Scientist: A methionine on a helix of Cryptococcus neoformans NAD(P)H-hydrate epimerase lies at the centre of the site for this 69-residue minibinder.

The target sequence is: MPIRYISQKLAQQIDVELMSASGAFSLDQLMELAGLSCAQALAKSFPPTKHKHVMVACGPGNQGGDGLVAARHLHHFSYTPTVYLPKPSSKDFLQRLVKQCENLNIPILKDVDAFQTELAKSDVILDAIFGFSFQPPLRKPFDQVLKAIKGVSKKIPIVSVDIPSGWSVTDGPQPLWTEEDDKGGKEMIETFEPEVLVSLTAPKEGVKAFKGQHWLGGRFVPDELGKKHELNIPPYEGIDQVVELPRNH

The starting binder is: QETKEEILARIRRMAREIKERRRAAGGPGAPYDPEEVDELMDLLYYALGRFVYNEAELEELADIYAEFN

The predicted pose of the binder on its target:
């Protein structure tokens, strides 16, 4: 049976069920496993011998947290990660993830000009900006960020966390508009397509449009929960935290 | 110690008040106050870990999670 591509609503339901007293996971535990899965998928797709410098672009929410965790694991996997985190969170657990990266001397950039400079020097990009909860319009500075990543996407491979940033969770890649400026102006920003996607828990409906290399991570779904929602999660091998999914056509 | 019903009532009230304050401050489309959202999300994560929920309760909590996460 093929893996189920799930709606945004079902993805949210599963997260809540995992974190309920019945599921008994904390957010921290789920995020640690998700970030480890992303780092492992990146390492399997782009070994550090040729792709040592990783730009980890982090959004402000839980997707960015997955990125921070992944950056920490990549450091231990012998990569040289740099984090871009323009909108740091006031939430304690996200601040702790930032501190953990700082303790390993992982650079954390906040300025978009610094991001563009270091992006051009990177061997691979980990896209941890927006996940399945993203809603347009694009807000600053993420309009510039998506443009910068798109601009280098033919030279530098991209690994996306969960959903390629800016894609519709339902419909896949769609044109994005920035929010209106003071003069009523808007800009259309094109989304990028990654070389590698790491779906977490289960792939979302919108990534049916993705045709590149596809990993499933988040090896934490109990069998009964997977059966309840008919997820059809393929078996992971041994100690792997990711499993490759068939490519879409 | 709060009961499940008391915590759920508090979550519902906080979510409603945050939405009302956004509407009063800038209407639909304006961003939520991040400090209020942080407080609501902290309470939501705490409540999730404390109690077992039926399907209707899980759906309600998932909707709040989706709105503010």
């Amino acid at each position: 049976m093929p893996i189920r591509y799930i709606s945004q609503k079902l993805a949210q339901q599963i997260d809540v069920e995992l974190m309920s007293a019945s599921g008994a996971f904390s957010l921290d535990q789920l995020m640690e496993l998700a970030g480890l899965s992303c780092a492992q998928a990146l390492a399997k797709s782009f070994p550090p011998t040729k792709h040592k410098h990783v730009m980890v672009a982090c959004g402000p929410g839980n997707q960015g947290g997955d990125g921070l965790v992944a950056a920490r694991h990549l450091h231990h996997f012998s990569y040289t990660p740099t984090v871009y985190l323009p909108k740091p969170s006031s939430k304690d657990f996200l601040q702790r993830l930032v501190k953990q990266c700082e303790n390993l001397n992982i650079p954390i950039l906040k300025d978009v000009d610094a991001f563009q400079t270091e992006l051009a020097k990177s061997d691979v990009i980990l896209d941890a900006i927006f996940g399945f909860s993203f809603q347009p319009p694009l807000r600053k500075p993420f309009d510039q960020v998506l443009k910068a990543i798109k601009g280098v996407s033919k030279k530098i491979p991209i690994v996306s966390v969960d959903i390629p940033s800016g894609w519709s969770v339902t419909d896949g890649p769609q044109p994005l508009w920035t929010e209106e400026d003071d003069k009523g102006g808007k800009e259309m920003i094109e989304t990028f397509e990654p070389e590698v996607l790491v779906s977490l828990t289960a792939p979302k409906e919108g990534v049916k449009a993705f045709k590149g290399q596809h990993w499933l991570g988040g090896r934490f779904v109990p069998d009964e929960l997977g059966k309840k929602h008919e997820l059809n999660i393929p078996p992971y091998e041994g100690i792997d935290q990711v499993v490759e999914l068939p490519r879409n056509h | 110690q709060e009961t499940k019903e008391e915590i759920l009532a508090r979550i519902r009230r906080m979510a409603r008040e945050i939405k009302e304050r956004r509407r009063a401050a800038g209407g639909p489309g304006a961003p939520y106050d991040p400090e209020e959202v942080d407080e609501l999300m902290d309470l939501l994560y705490y409540a999730l870990g404390r109690f077992v929920y039926n399907e209707a309760e899980l759906e309600e909590l998932a909707d709040i999670y989706a709105e503010f996460n």

Colleague: That is target M19, which forms a hydrophobic patch with V16 and L27, covered by the binder's second and third helices. All structures and binding effects here are computed estimates, untested by experiment. Each mutant is compared with the baseline, the best design so far.

Scientist: Is P28E with L61V affinity-enhancing, affinity-reducing or neutral?

Colleague: Neutral, as predicted, so neither is kept. Binder loop position 28 has no lasting target contact with either side chain. In the third helix, L61 grazes target V16 and valine packs against it, without evident gain.

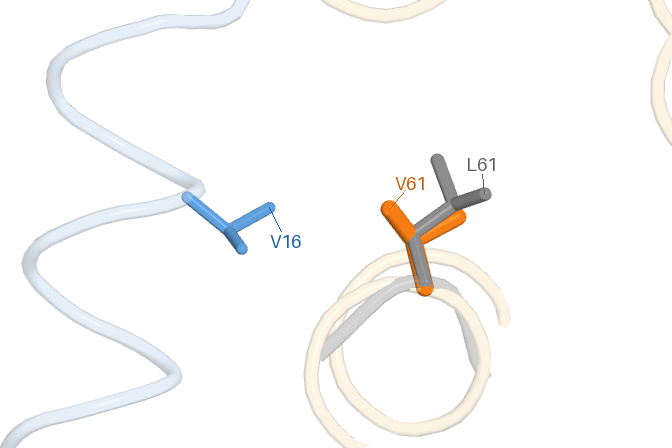
L61V beside target V16, with the old side chain gray, the new one orange and target residues blue. The close-ups each come from a single predicted structure, whose polar contacts are dashed; the text counts only contacts that most of the models share.

Scientist: Does A62Y with Y65V help or hurt?

Colleague: It hurts predicted binding. In the baseline's third helix, A62 rests on target V16, and Y65 covers V16 and M19. The mutant has no reliable bound arrangement. Tyrosine may crowd alanine's space, or valine may cover too little of the patch, but the effects cannot be separated.

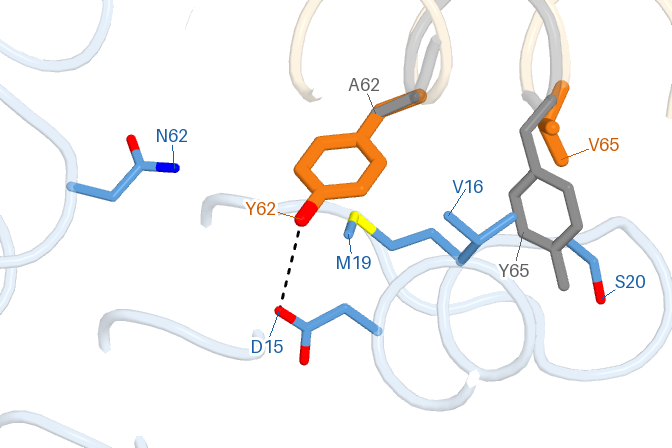
A62Y and Y65V with target D15, V16, M19, S20 and N62, the old binder overlaid on the new pose.

Scientist: Do D38A, F51Y and A62L together favour binding or disfavour it?

Colleague: They are predicted to disfavour it. Binder D38, in the second helix, hydrogen-bonds to target S90 and lies against K91, while binder loop residue F51 shares a backbone hydrogen bond with target A21. The mutant's placement is uncertain. Alanine cannot make D38's side-chain bond, and binder position 62 again grows beside target V16, so either could contribute.

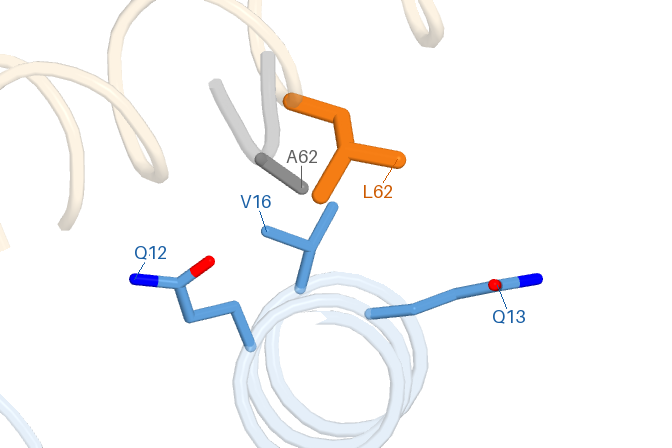
A62L with target Q12, Q13 and V16.

Scientist: Does F51P with E55S leave binding intact?

Colleague: No, it impairs modelled binding, and no dependable pose emerges. Proline lacks an amide hydrogen and restricts the backbone, which may disturb the loop's bond to target A21. Serine removes a third-helix charge that sits unfavourably near target E17 but also forms a salt bridge with target K228.

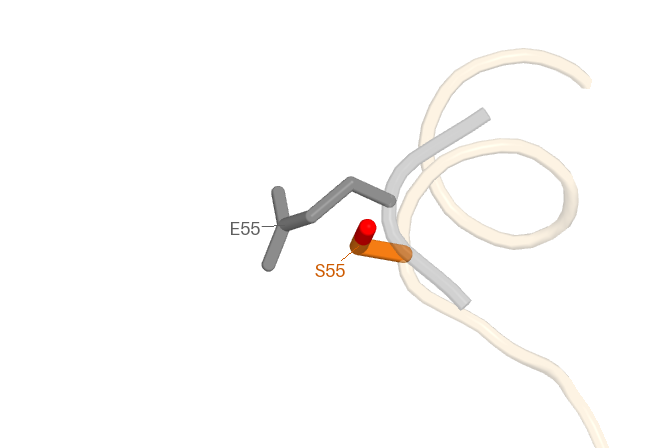
E55S, with the old binder overlaid on the new pose and no target residue near enough to draw.

Scientist: How would you classify P28E alone?

Colleague: As neutral for predicted affinity. Neither proline nor glutamate engages the target steadily from this loop, and the baseline keeps proline.

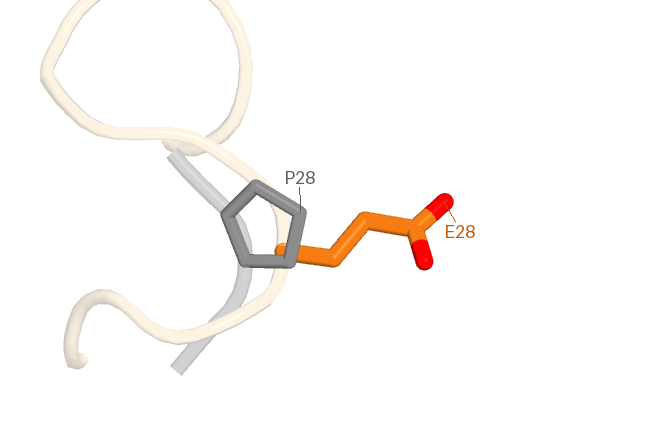
P28E, with no target residue near enough to draw.

Scientist: Do D38W, E59L and D63Q help or hurt?

Colleague: They hurt in the prediction, leaving the binder's position unresolved. Binder E59 and D63, on the third helix, both form salt bridges with target K9, which uncharged replacements cannot do. Tryptophan also puts a bulky ring where aspartate bonds to target S90. Losing acids near the target's lysines is a plausible cause.

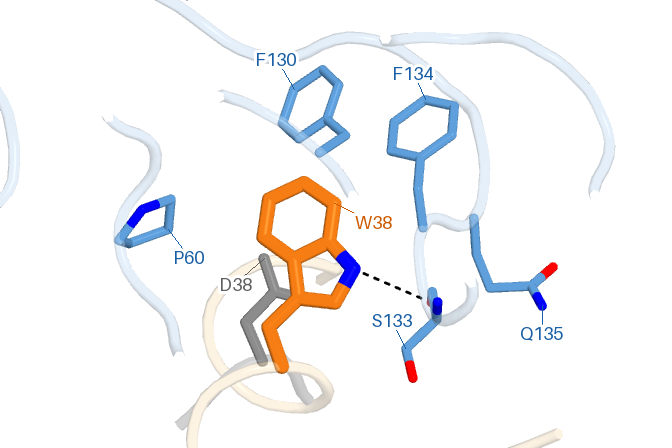
D38W with target P60, F130, S133, F134 and Q135, the old binder overlaid on the new pose.

Scientist: Does Y65N favour binding or disfavour it?

Colleague: The model disfavours it. The tyrosine ring lies across target V16 and M19, whereas asparagine is short and polar. Its contacts cannot be trusted, but I infer that this position needs nonpolar surface.

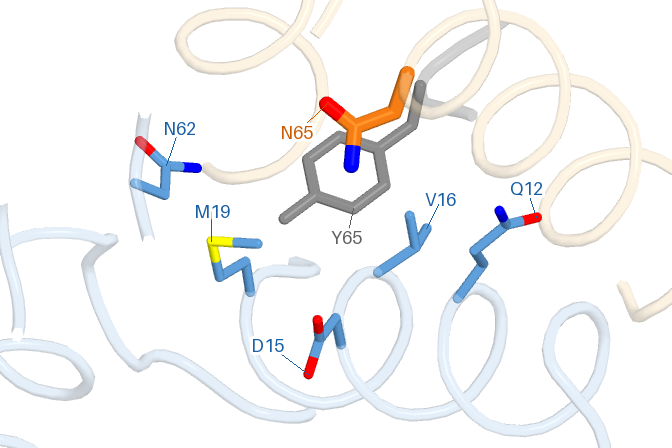
Y65N with target Q12, D15, V16, M19 and N62.

Scientist: Does G49W leave binding intact?

Colleague: No, it is expected to impair binding. Binder G49, in the second helix, only brushes target M19 and A21. The mutant finds no convincing fit, perhaps because a broad, rigid ring is hard to accommodate there.

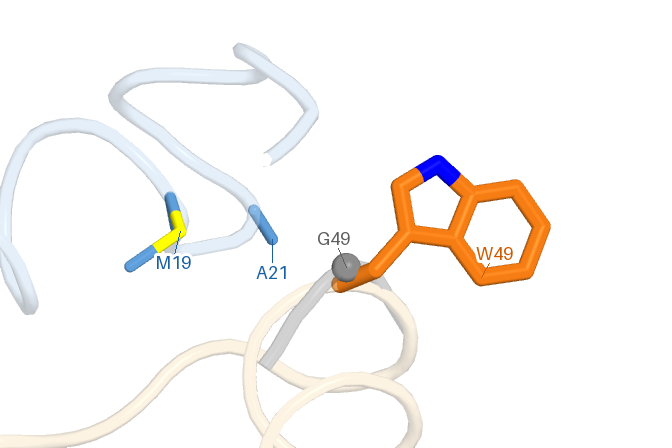
G49W with target M19 and A21.

Scientist: Which class does Y45K with R50E fall into?

Colleague: Affinity-reducing, by the estimate. In the second helix, binder Y45 packs against target M19 and L27 and hydrogen-bonds to target N62, while binder R50 skims target A21. The new contacts are uncertain. Lysine seems a poor substitute for a ring on that patch, though the charge reversal may also matter.

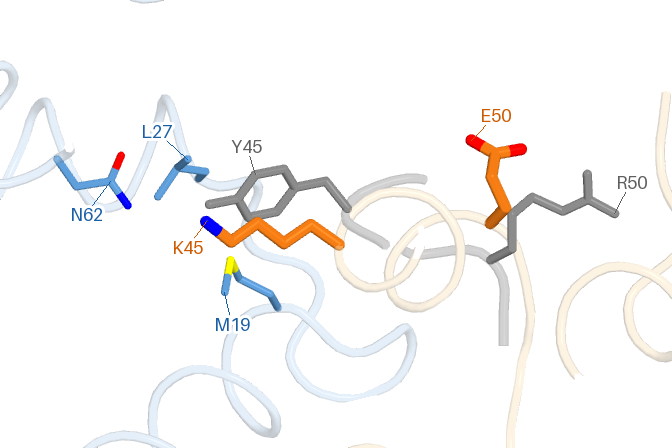
Y45K and R50E with target M19, L27 and N62.

Scientist: Does G49R help or hurt?

Colleague: It helps predicted binding and enters the baseline. Like glycine, arginine only brushes target M19 and A21. Elsewhere, binder L48 gains packing against target S20, while binder F51 loses its bond to target A21 and binder L58 its packing against target E17. These contacts do not explain the gain.

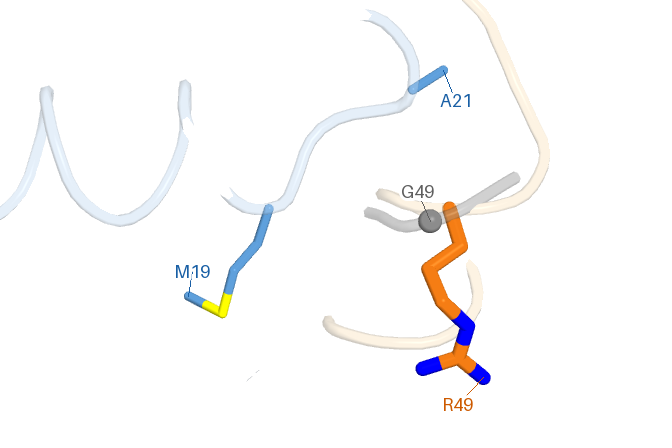
G49R with target M19 and A21.

Scientist: Do L58M, A66L and N69Q favour binding or disfavour it?

Colleague: They favour it in the model, and all are carried forward. In the third helix, L58 grazes target Q13, V16 and S20, whereas methionine settles against V16 and E17. Binder A66 meets only target Q12, while leucine also reaches Q8, F132 and S133. At the binder's end, Q69 trades asparagine's hydrogen bond with target N62 for one with Q12, and leans on S133.

Among other shifts, the backbone of binder G29 bonds to target R139, and binder E55 loses its bridge to target K228. Fuller packing probably accounts for the gain, but no single replacement can take the credit.

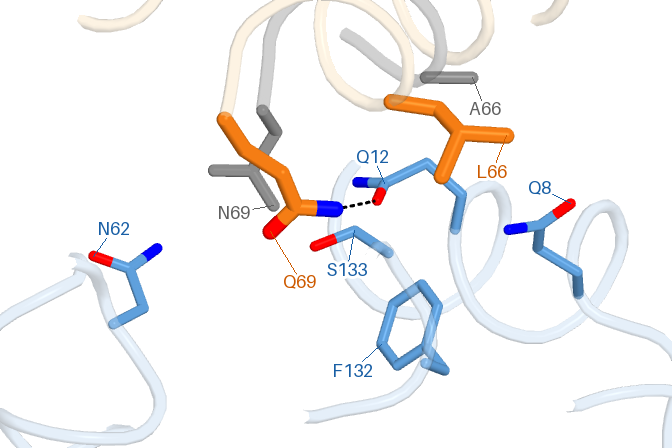
A66L and N69Q with target Q8, Q12, N62, F132 and S133.

Scientist: Does R49Q leave binding intact?

Colleague: Yes, predicted binding is essentially untouched, and arginine stays. Glutamine turns a glancing contact into hydrogen bonds with the backbone of target M19 and F25. However, binder G29 lets go of target R139, and binder D38 of target S90 and K91, possibly cancelling the benefit. Both side chains are flexible and polar, which may be why they fit where tryptophan does not.

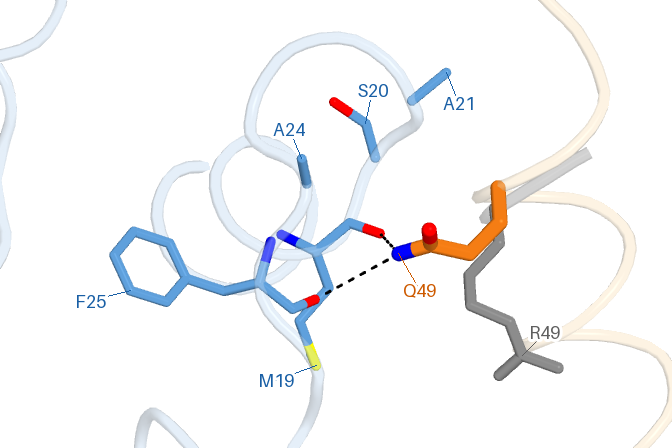
R49Q with target M19, S20, A21, A24 and F25.

Scientist: How do you classify I18V with Y65L?

Colleague: As affinity-enhancing in the prediction, so both join the baseline. Binder position 18, in the first helix, has no stable target contact either way. Binder Y65 now covers target Q12, V16 and M19, while leucine keeps only Q12. Binder F51, Y53 and E55 regain their contacts with target A21, S20 and K228, respectively, although binder E59 loses its bridge to target K9 and binder A62 its packing against target V16. The binder may be seating itself better overall, but neither replacement is isolated.

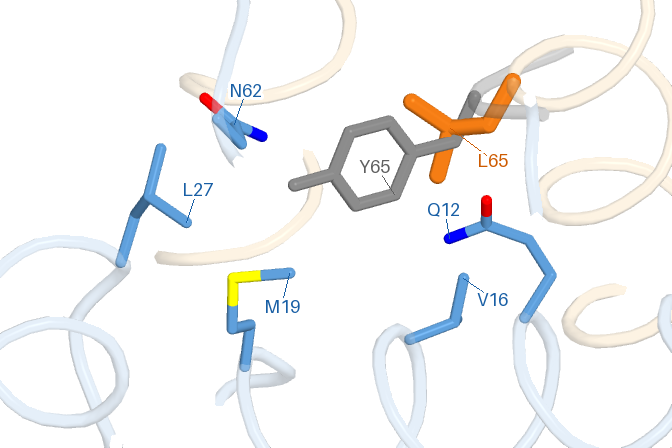
Y65L with target Q12, V16, M19, L27 and N62.

Scientist: Do A25R, P28E and M41E help or hurt?

Colleague: Neither, by the prediction, so the baseline stands. Binder positions 25, in the first helix, and 28 still make no lasting target contact. In the second helix, E41 forms a salt bridge with target K91, where methionine has no steady partner. Other contacts are traded, perhaps evenly: for example, binder E59 recovers its bridge to target K9, while binder F51 and Q69 lose their bonds to target A21 and Q12.

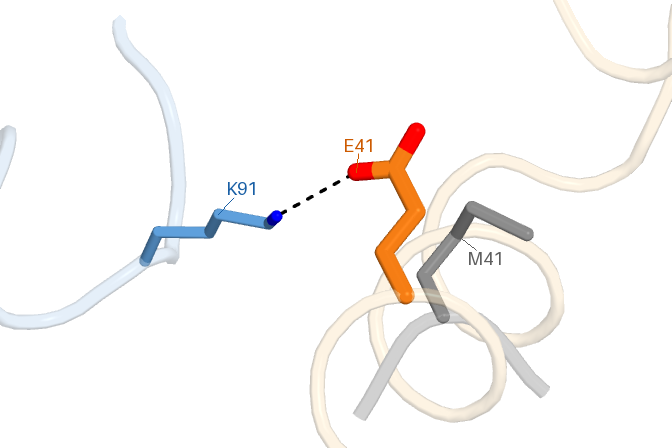
M41E with target K91.

Scientist: Does R21A favour binding or disfavour it?

Colleague: It is predicted to disfavour it strongly, so arginine stays. Neither side chain at this first-helix position holds on to the target. Yet binder L48, F51 and Y53 lose contacts with target M19, A21 and S20, respectively, while binder L48 and M58 pick up target S20 and binder E59 bridges to target K9. Similar shifts occur harmlessly in the previous mutant, apart from the M19 loss. Arginine may support the binder's own fold, but the contacts do not establish that.

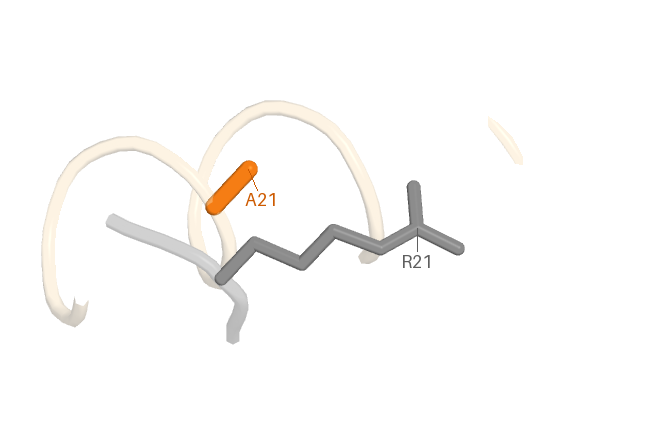
R21A, with no target residue near enough to draw.

Scientist: Which design comes out best overall?

Colleague: The one carrying I18V, G49R, L58M, Y65L, A66L and N69Q. It is predicted to bind far better than the start, with a confidently modelled interface.

Its sequence is: QETKEEILARIRRMAREVKERRRAAGGPGAPYDPEEVDELMDLLYYALRRFVYNEAEMEELADILLEFQ

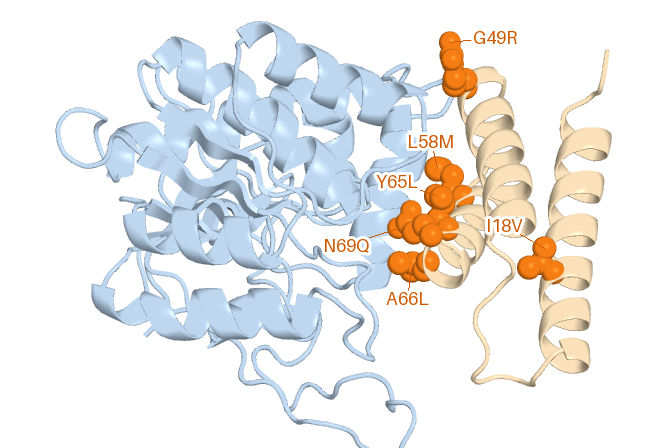
The whole final complex, with the target pale blue, the binder pale orange and side chains that differ from the start as orange spheres.

Scientist: What does this target want from a binder?

Colleague: The predictions favour nonpolar cover for target V16, M19 and L27, supplied by binder Y45, L48, M58 and L61. Around target Q12, they favour the combination of a small A62, leucines at 65 and 66, and a hydrogen-bonding Q69, with L66 extending to target F132. The backbones of binder L48 and F51 hold target A21. Acids meet the surrounding lysines: binder D38 and D42 pair with target K91, binder D63 with target K9, and binder E55 with target K228.

On the binder, the predictions also favour a flexible polar residue at 49 and keeping R21, despite its lack of steady target contact. They argue against tryptophan at 49 and asparagine at 65. Less certainly, since these come only in combined mutants, they argue against bulk at 62, proline at 51, lysine at 45 and stripping away the acids that face the target's lysines.